# Reshaping a minibinder against an ArnR1-like winged helix-turn-helix protein

The starting design is a 79-residue minibinder that lays its second and third helices and its tail against an ArnR1-like winged helix-turn-helix domain-containing protein from Bacillaceae. All structures and outcomes here are computed predictions, and real binding may differ.

Target, possibly one domain of the protein: MSTLVEKKVNNVLNIVNSEGNIKRSHLTSVVKERKDMYFTSIFSLDDLVELVVIKGLLEKNNDILSITEKGKKFVERA

Starting binder: FELTWEEFEKLLRAVAKLDDPKAKKFFTGLVTRLAVAFKKAIEAAEGGDGEESEELEELKEEFKNLQAAFHFYAHIPDD

Backbone model:
Amino acid sequence: MSTLVEKKVNNVLNIVNSEGNIKRSHLTSVVKERKDMYFTSIFSLDDLVELVVIKGLLEKNNDILSITEKGKKFVERA
Amino acid sequence: FELTWEEFEKLLRAVAKLDDPKAKKFFTGLVTRLAVAFKKAIEAAEGGDGEESEELEELKEEFKNLQAAFHFYAHIPDD
């Protein structure tokens, strides 16, 4: 059973993977349209992105996000 | 589930055991931010009739989300 956090991670990784790379601002726009991607000021989208970058699932270069090989393996397991 | 200061202490102890300083800083910051919000919510409730607030209920859910984020981090292999 996946947690709400893991579901959000999967959704973010799938969005970035489908785009190849993506501006952080564009990710915000895409996420804003999804009701299952609710965030708060305590644990925001920025916090979720930072978590997955720390874990090595995404790379962040300035404002550009791209998926790592580890990230691709993570989402392809589904 | 009852959110207490003991729950915050348990999570901070677990976070303190992390080896990665970026992860430790990240989680310490999140837990601290929530603890401050929880303290403010409790102090506001003390001024009332002890009635449960929606703000306090939201903080309980946020704590569960932080626990889930920590477990997600801790259970994904480093490779």
């Amino acid at each position: 059973m996946s947690t709400l956090v893991e579901k959000k991670v999967n959704n973010v990784l799938n969005i970035v993977n489908s785009e190849g790379n993506i501006k952080r601002s564009h990710l915000t726009s895409v996420v804003k349209e999804r009701k299952d991607m609710y965030f708060t000021s305590i644990f925001s989208l920025d916090d979720l992105v930072e978590l997955v970058v720390i874990k090595g699932l995404l790379e962040k270069n300035n404002d550009i996000l791209s998926i790592t090989e580890k990230g691709k393996k993570f989402v392809e397991r589904a | 589930f009852e959110l207490t200061w003991e729950e915050f202490e348990k999570l901070l102890r677990a976070v303190a055991k992390l080896d990665d300083p970026k992860a430790k800083k990240f989680f310490t910051g999140l837990v601290t931010r929530l603890a401050v919000a929880f303290k403010k919510a409790i102090e506001a409730a003390e001024g009332g009739d002890g009635e449960e607030s929606e703000e306090l209920e939201e903080l309980k859910e946020e704590f569960k989300n932080l626990q889930a984020a920590f477990h997600f981090y801790a259970h994904i292999p480093d490779d």

On the binder's helix 2, F26 and F27 cover target L51, while R33 pairs with target D47. Helix 3 sets A69 against target V5 and F43, and the tail holds target K55. Each round makes substitutions in the parent sequence, the best binder so far.

## The tail and helix 3

Round 1 changes I to V at position 76 and D to N at position 79, and computed binding is essentially unchanged. Valine keeps isoleucine's contacts with target K55 and F74, while residue 79 only grazes the target either way. Neither substitution is kept.

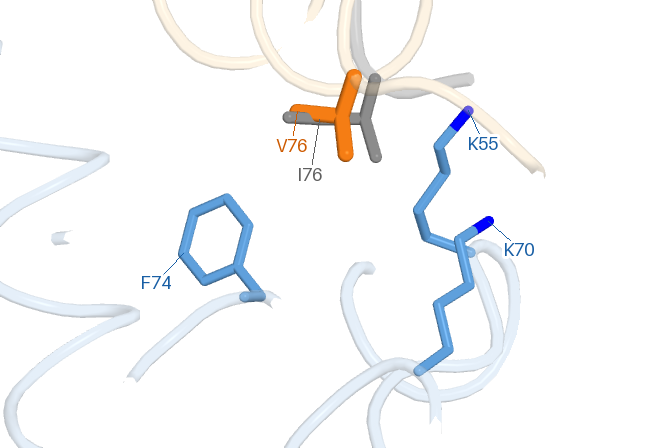
I to V at position 76, with the old side chain gray, the new one orange, and target K55, K70 and F74 blue. Each close-up shows one of several predicted models, with close polar atoms joined by dashes; the description keeps to bonds found in a majority of the models.

Round 2 combines E to T at position 62, N to H at 65, A to S at 68 and I to V at 76. The design is predicted to bind more tightly and becomes the parent sequence. Where asparagine hardly reached, H65 nestles against target L4, Y38 and F43 and hydrogen bonds to target K8. S68 adds a hydrogen bond to the backbone of target V5, T62 preserves one to target T40, and the binder's E58 now engages target S41. These polar contacts plausibly outweigh the loss of R33's salt bridge, though no substitution can be credited alone.

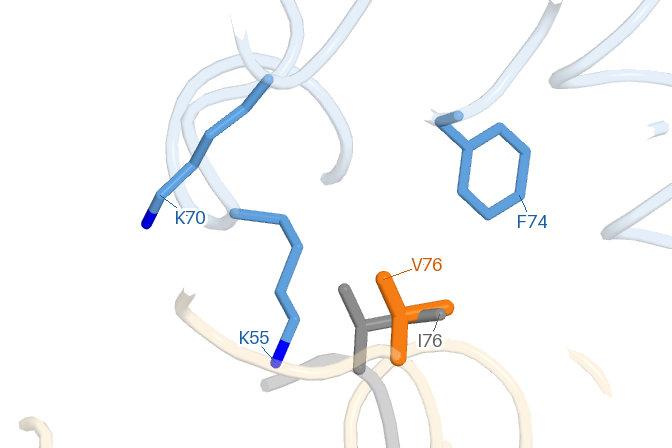
I to V at position 76, beside target K55, K70 and F74.

Round 3, with E to K at position 51 and Y to H at 73, scores level with the parent sequence, which stays. The binder's residue 51 makes no lasting contact. H73 packs less against target K55 but retains the backbone hydrogen bond to it.

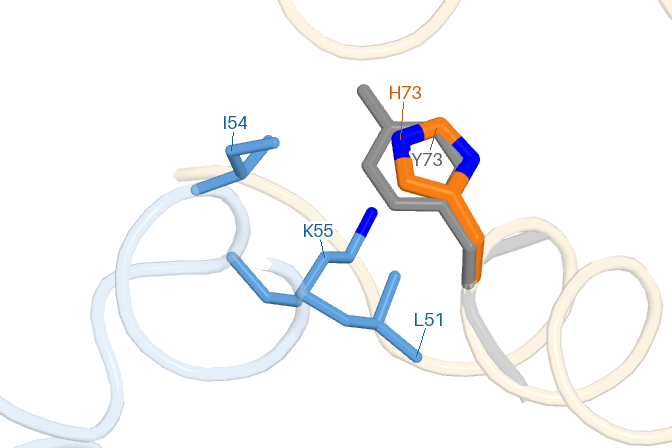
Y to H at position 73, near target L51, I54 and K55.

Round 4 tries L to E at position 66 and Y to F at 73. The pair is expected to make little difference and is set aside. E66 gives up leucine's packing against target F43, while F73 additionally reaches target I54 and R33 regains its salt bridge. The tyrosine hydroxyl appears dispensable.

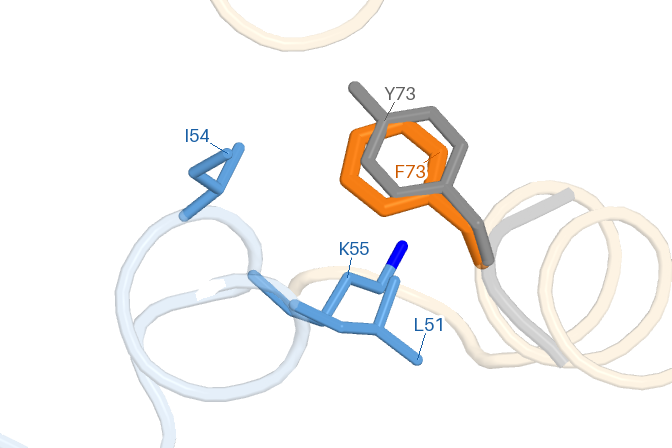
Y to F at position 73, near target L51, I54 and K55.

## Helix 2 and the target's N-terminus

Round 5 brings F to L at position 27, L to Q at 30, R to A at 33 and S to Y at 68. Computed binding goes down, so the parent sequence stands. Q30 hydrogen bonds to target D47, but the smaller L27 only brushes target L51, A33 loses touch, and Y68 lacks serine's bond to the backbone of target V5. Thinner packing and that missing bond may both contribute.

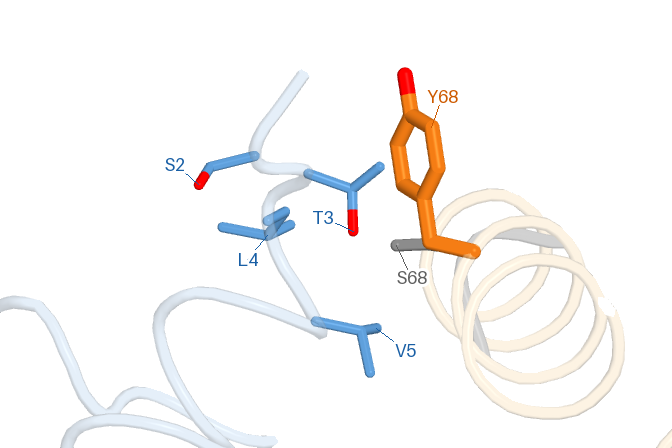
S to Y at position 68, with target S2, T3, L4 and V5.

In round 6, G to A at position 47 and Y to H at 73 leave the score about where it was and are not retained. The binder's residue 47 lies outside the interface. H73 sheds tyrosine's packing but again keeps the backbone bond to target K55, which may matter more.

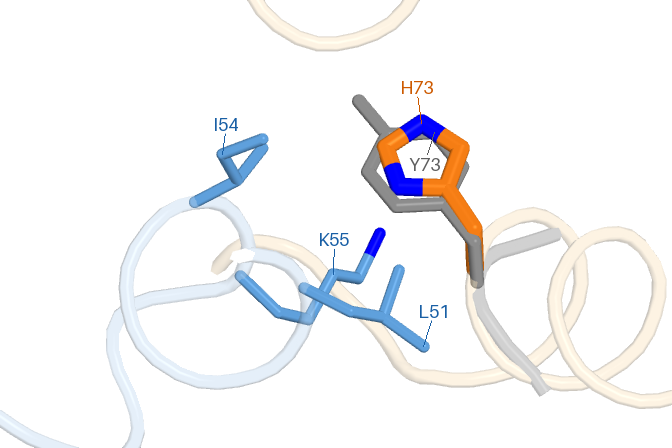
Y to H at position 73, alongside target L51, I54 and K55.

Round 7 makes L to K at position 30, Y to H at 73 and D to N at 79. Predicted binding holds steady, and the parent sequence is unchanged. K30 forms a salt bridge with target D47 and a hydrogen bond to the backbone of target I42. Packing lost at binder positions 26, 30 and 73 may offset these gains.

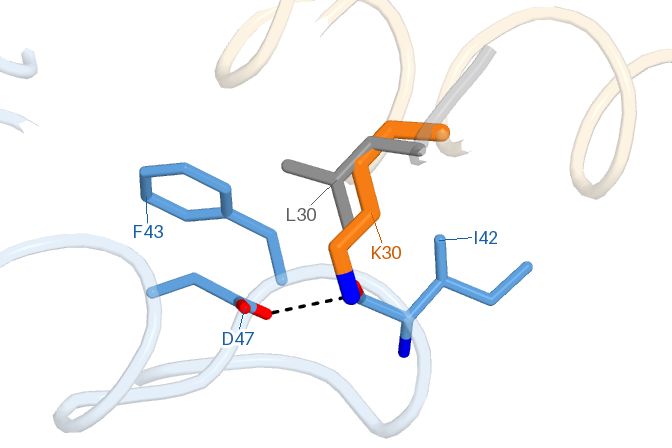
L to K at position 30, with target I42, F43 and D47.

Round 8 pairs S to H at position 68 with V to N at 76. The result is inferior by the score and is dropped. Like tyrosine, H68 touches the target's N-terminus without reproducing serine's hydrogen bond. Polar N76 also loses contact with target F74, a ring better suited to a hydrophobic partner.

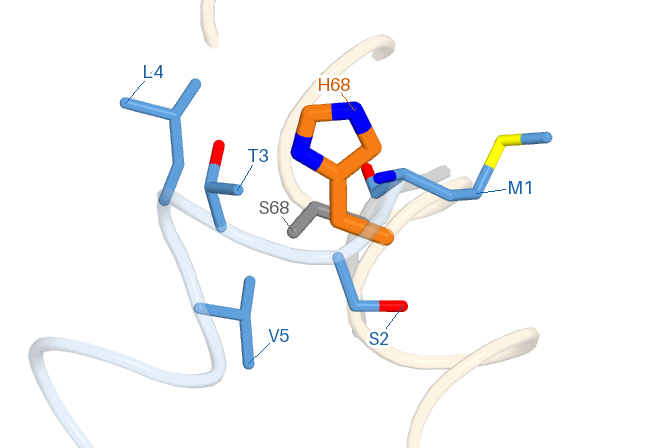
S to H at position 68, with target M1, S2, T3, L4 and V5.

## Along the target's central helix and the loop before it

Round 9 introduces D to N at position 20, A to G at 23 and Y to H at 73. It scores above the parent sequence, and all three carry forward. N20 and G23 merely skim target I54, as their predecessors did, and H73 matches tyrosine's contacts with target L51 and K55. The contacts do not explain this gain.

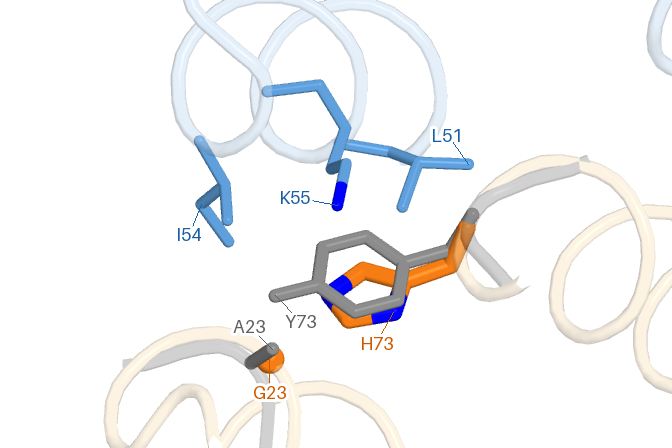
Y to H at position 73 and A to G at 23, near target L51, I54 and K55.

Round 10 changes E to D at position 58, T to I at 62 and V to L at 76. Together they are expected to hurt, and none is kept. Aspartate, one carbon shorter than glutamate, no longer reaches target T40 or S41, and I62 has no hydroxyl to bond with target T40. L76 adds contact with target L57, apparently too little to compensate.

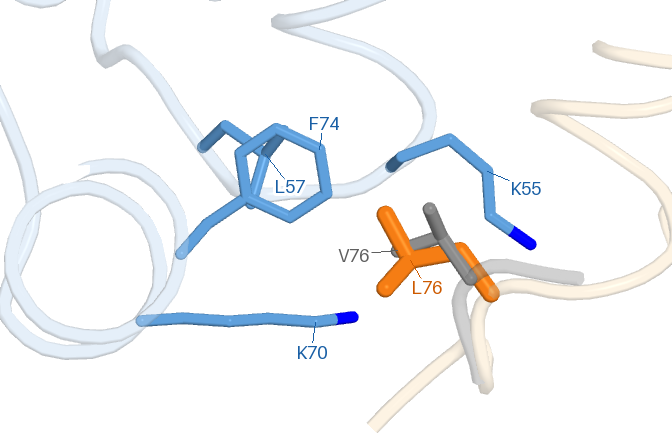
V to L at position 76, among target K55, L57, K70 and F74.

With L to K at position 30 and Q to R at 67 in round 11, computed binding goes up, giving a new parent sequence. The long, positively charged K30 again links target D47 and the backbone of target I42, while R67 has no stable partner. Lysine is the tempting explanation, but the same contacts brought no net gain in round 7, so R67 or the surrounding sequence may matter.

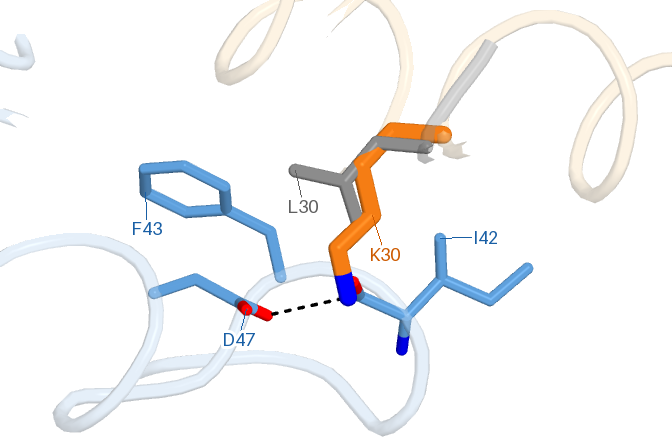
L to K at position 30, beside target I42, F43 and D47.

Round 12 applies G to K at position 23, S to A at 68, A to S at 69 and V to I at 76. This design is predicted to bind far more weakly and is discarded. K23 brings a positive charge close to target K55, and A68 forfeits hydrogen bonds to target T3, L4 and V5. S69 keeps alanine's contacts, while I76 slips off target F74. Repulsion and lost hydrogen bonds, including those of the binder's E58 and E61, are likely causes.

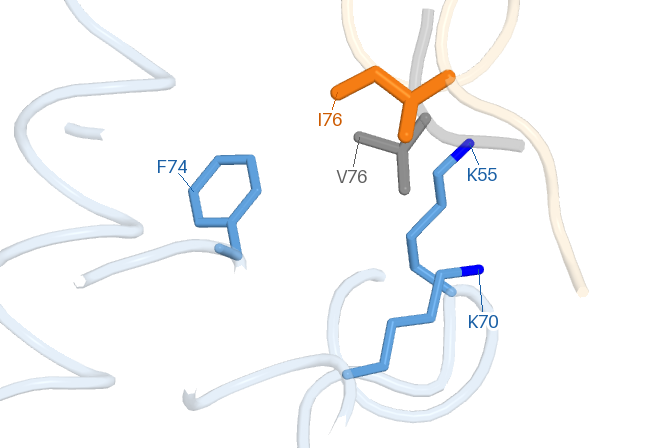
V to I at position 76, beside target K55, K70 and F74.

## The aromatic center and the edges

Round 13 tests N to K at position 20, F to L at 26 and H to F at 65. Computed binding falls sharply, and the parent sequence remains. L26 abandons the broad contact phenylalanine made with target F43, D47, E50 and L51, and K20 sits near the like charge of target K55. F65 touches more of the target than histidine did but cannot hydrogen bond to target K8. Wider contact at one position does not ensure a better design.

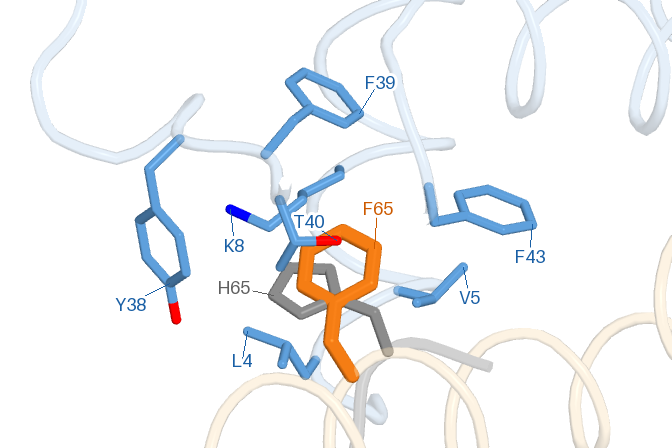
H to F at position 65, among target L4, V5, K8, Y38, F39, T40 and F43.

Round 14 combines N to D at position 20, E to D at 58, E to P at 61 and D to F at 78. It scores far below the parent sequence and is not adopted. D58 again falls short of the target loop, and P61 loses the hydrogen bond to target Y38 and may distort helix 3. F78 rests against target I54 and K55 but sacrifices a salt bridge.

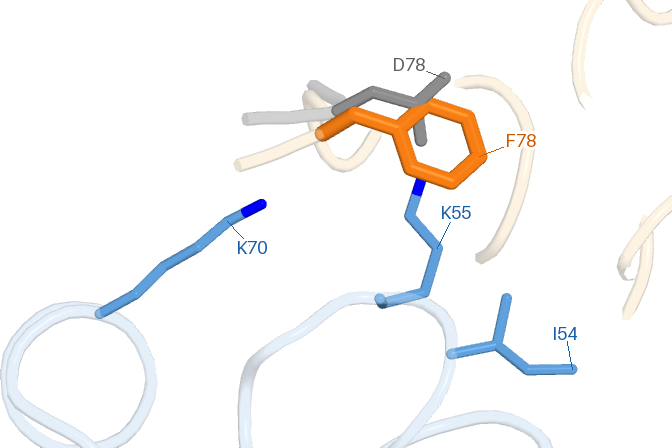
D to F at position 78, with target I54, K55 and K70.

In round 15, T to S at position 62, H to D at 65 and D to L at 78 are expected to hurt greatly, so none carries forward. S62 preserves threonine's contacts. D65 gains a salt bridge with target K8 but loses the ring's packing against target L4 and Y38, while L78 cannot pair with the charge of target K55. The binder's E58 and E61 also lose hydrogen bonds, so the cost may be shared.

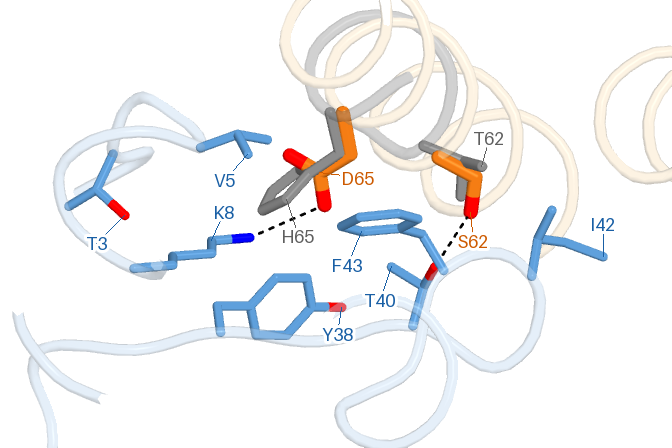
H to D at position 65 and T to S at 62, with target T3, V5, K8, Y38, T40, I42 and F43.

Round 16 makes E to K at position 51 and E to A at 54. The score hardly moves, and the parent sequence is retained. Neither binder position has a lasting target contact before or after, which probably explains the tolerance.

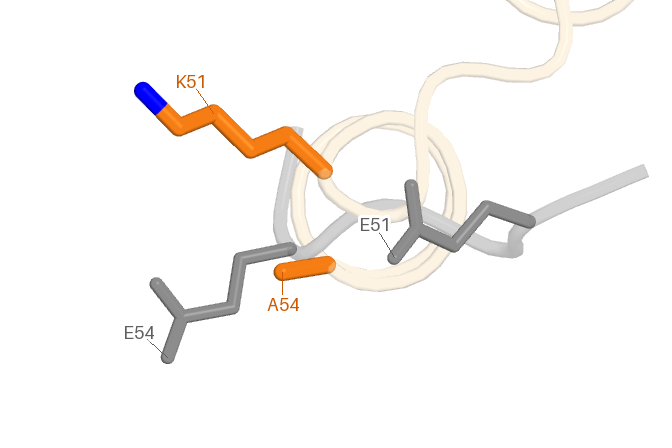
E to K at position 51 and E to A at 54, with the old binder overlaid on the new pose and no target residue near enough to draw.

## The whole interface

The best design comes from round 11 and is far superior to the start by the score. It carries N20, G23, K30, T62, H65, R67, S68, H73 and V76, accumulated in rounds 2, 9 and 11.

Final binder: FELTWEEFEKLLRAVAKLDNPKGKKFFTGKVTRLAVAFKKAIEAAEGGDGEESEELEELKETFKHLRSAFHFHAHVPDD

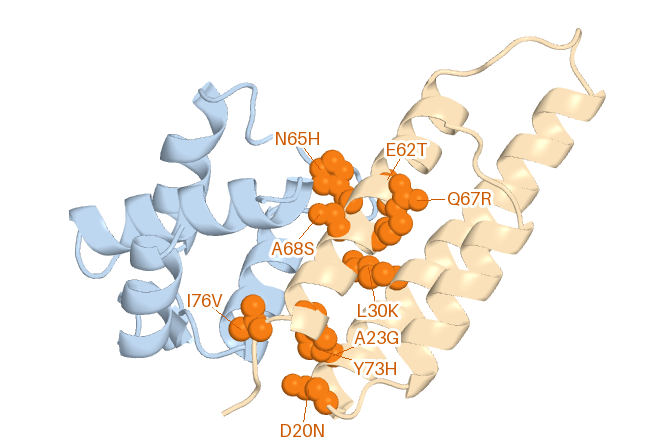
The final complex, with the target pale blue, the binder pale orange and side chains that differ from the start as orange spheres.

Because substitutions came in groups, preferences at single positions are inferences. The predictions favor a hydrophobic center, with the binder's F26, F27 and F72 around target L51 and a nonpolar residue at position 76 against target F74. At position 65 they favor histidine, which supplies both ring packing and a hydrogen bond.

Around that center, they favor polar side chains of the right reach: serine at 68 for the target's N-terminal backbone, glutamates at 58 and 61 for target S41 and Y38, a hydroxyl at 62 for target T40, lysine at 30 for target D47, and aspartate at 78 for target K55. Position 73 accepts tyrosine, phenylalanine or histidine. The predictions argue against shrinking the helix 2 aromatics, shortening E58, replacing H65 or S68, making position 78 hydrophobic, or placing lysine near target K55.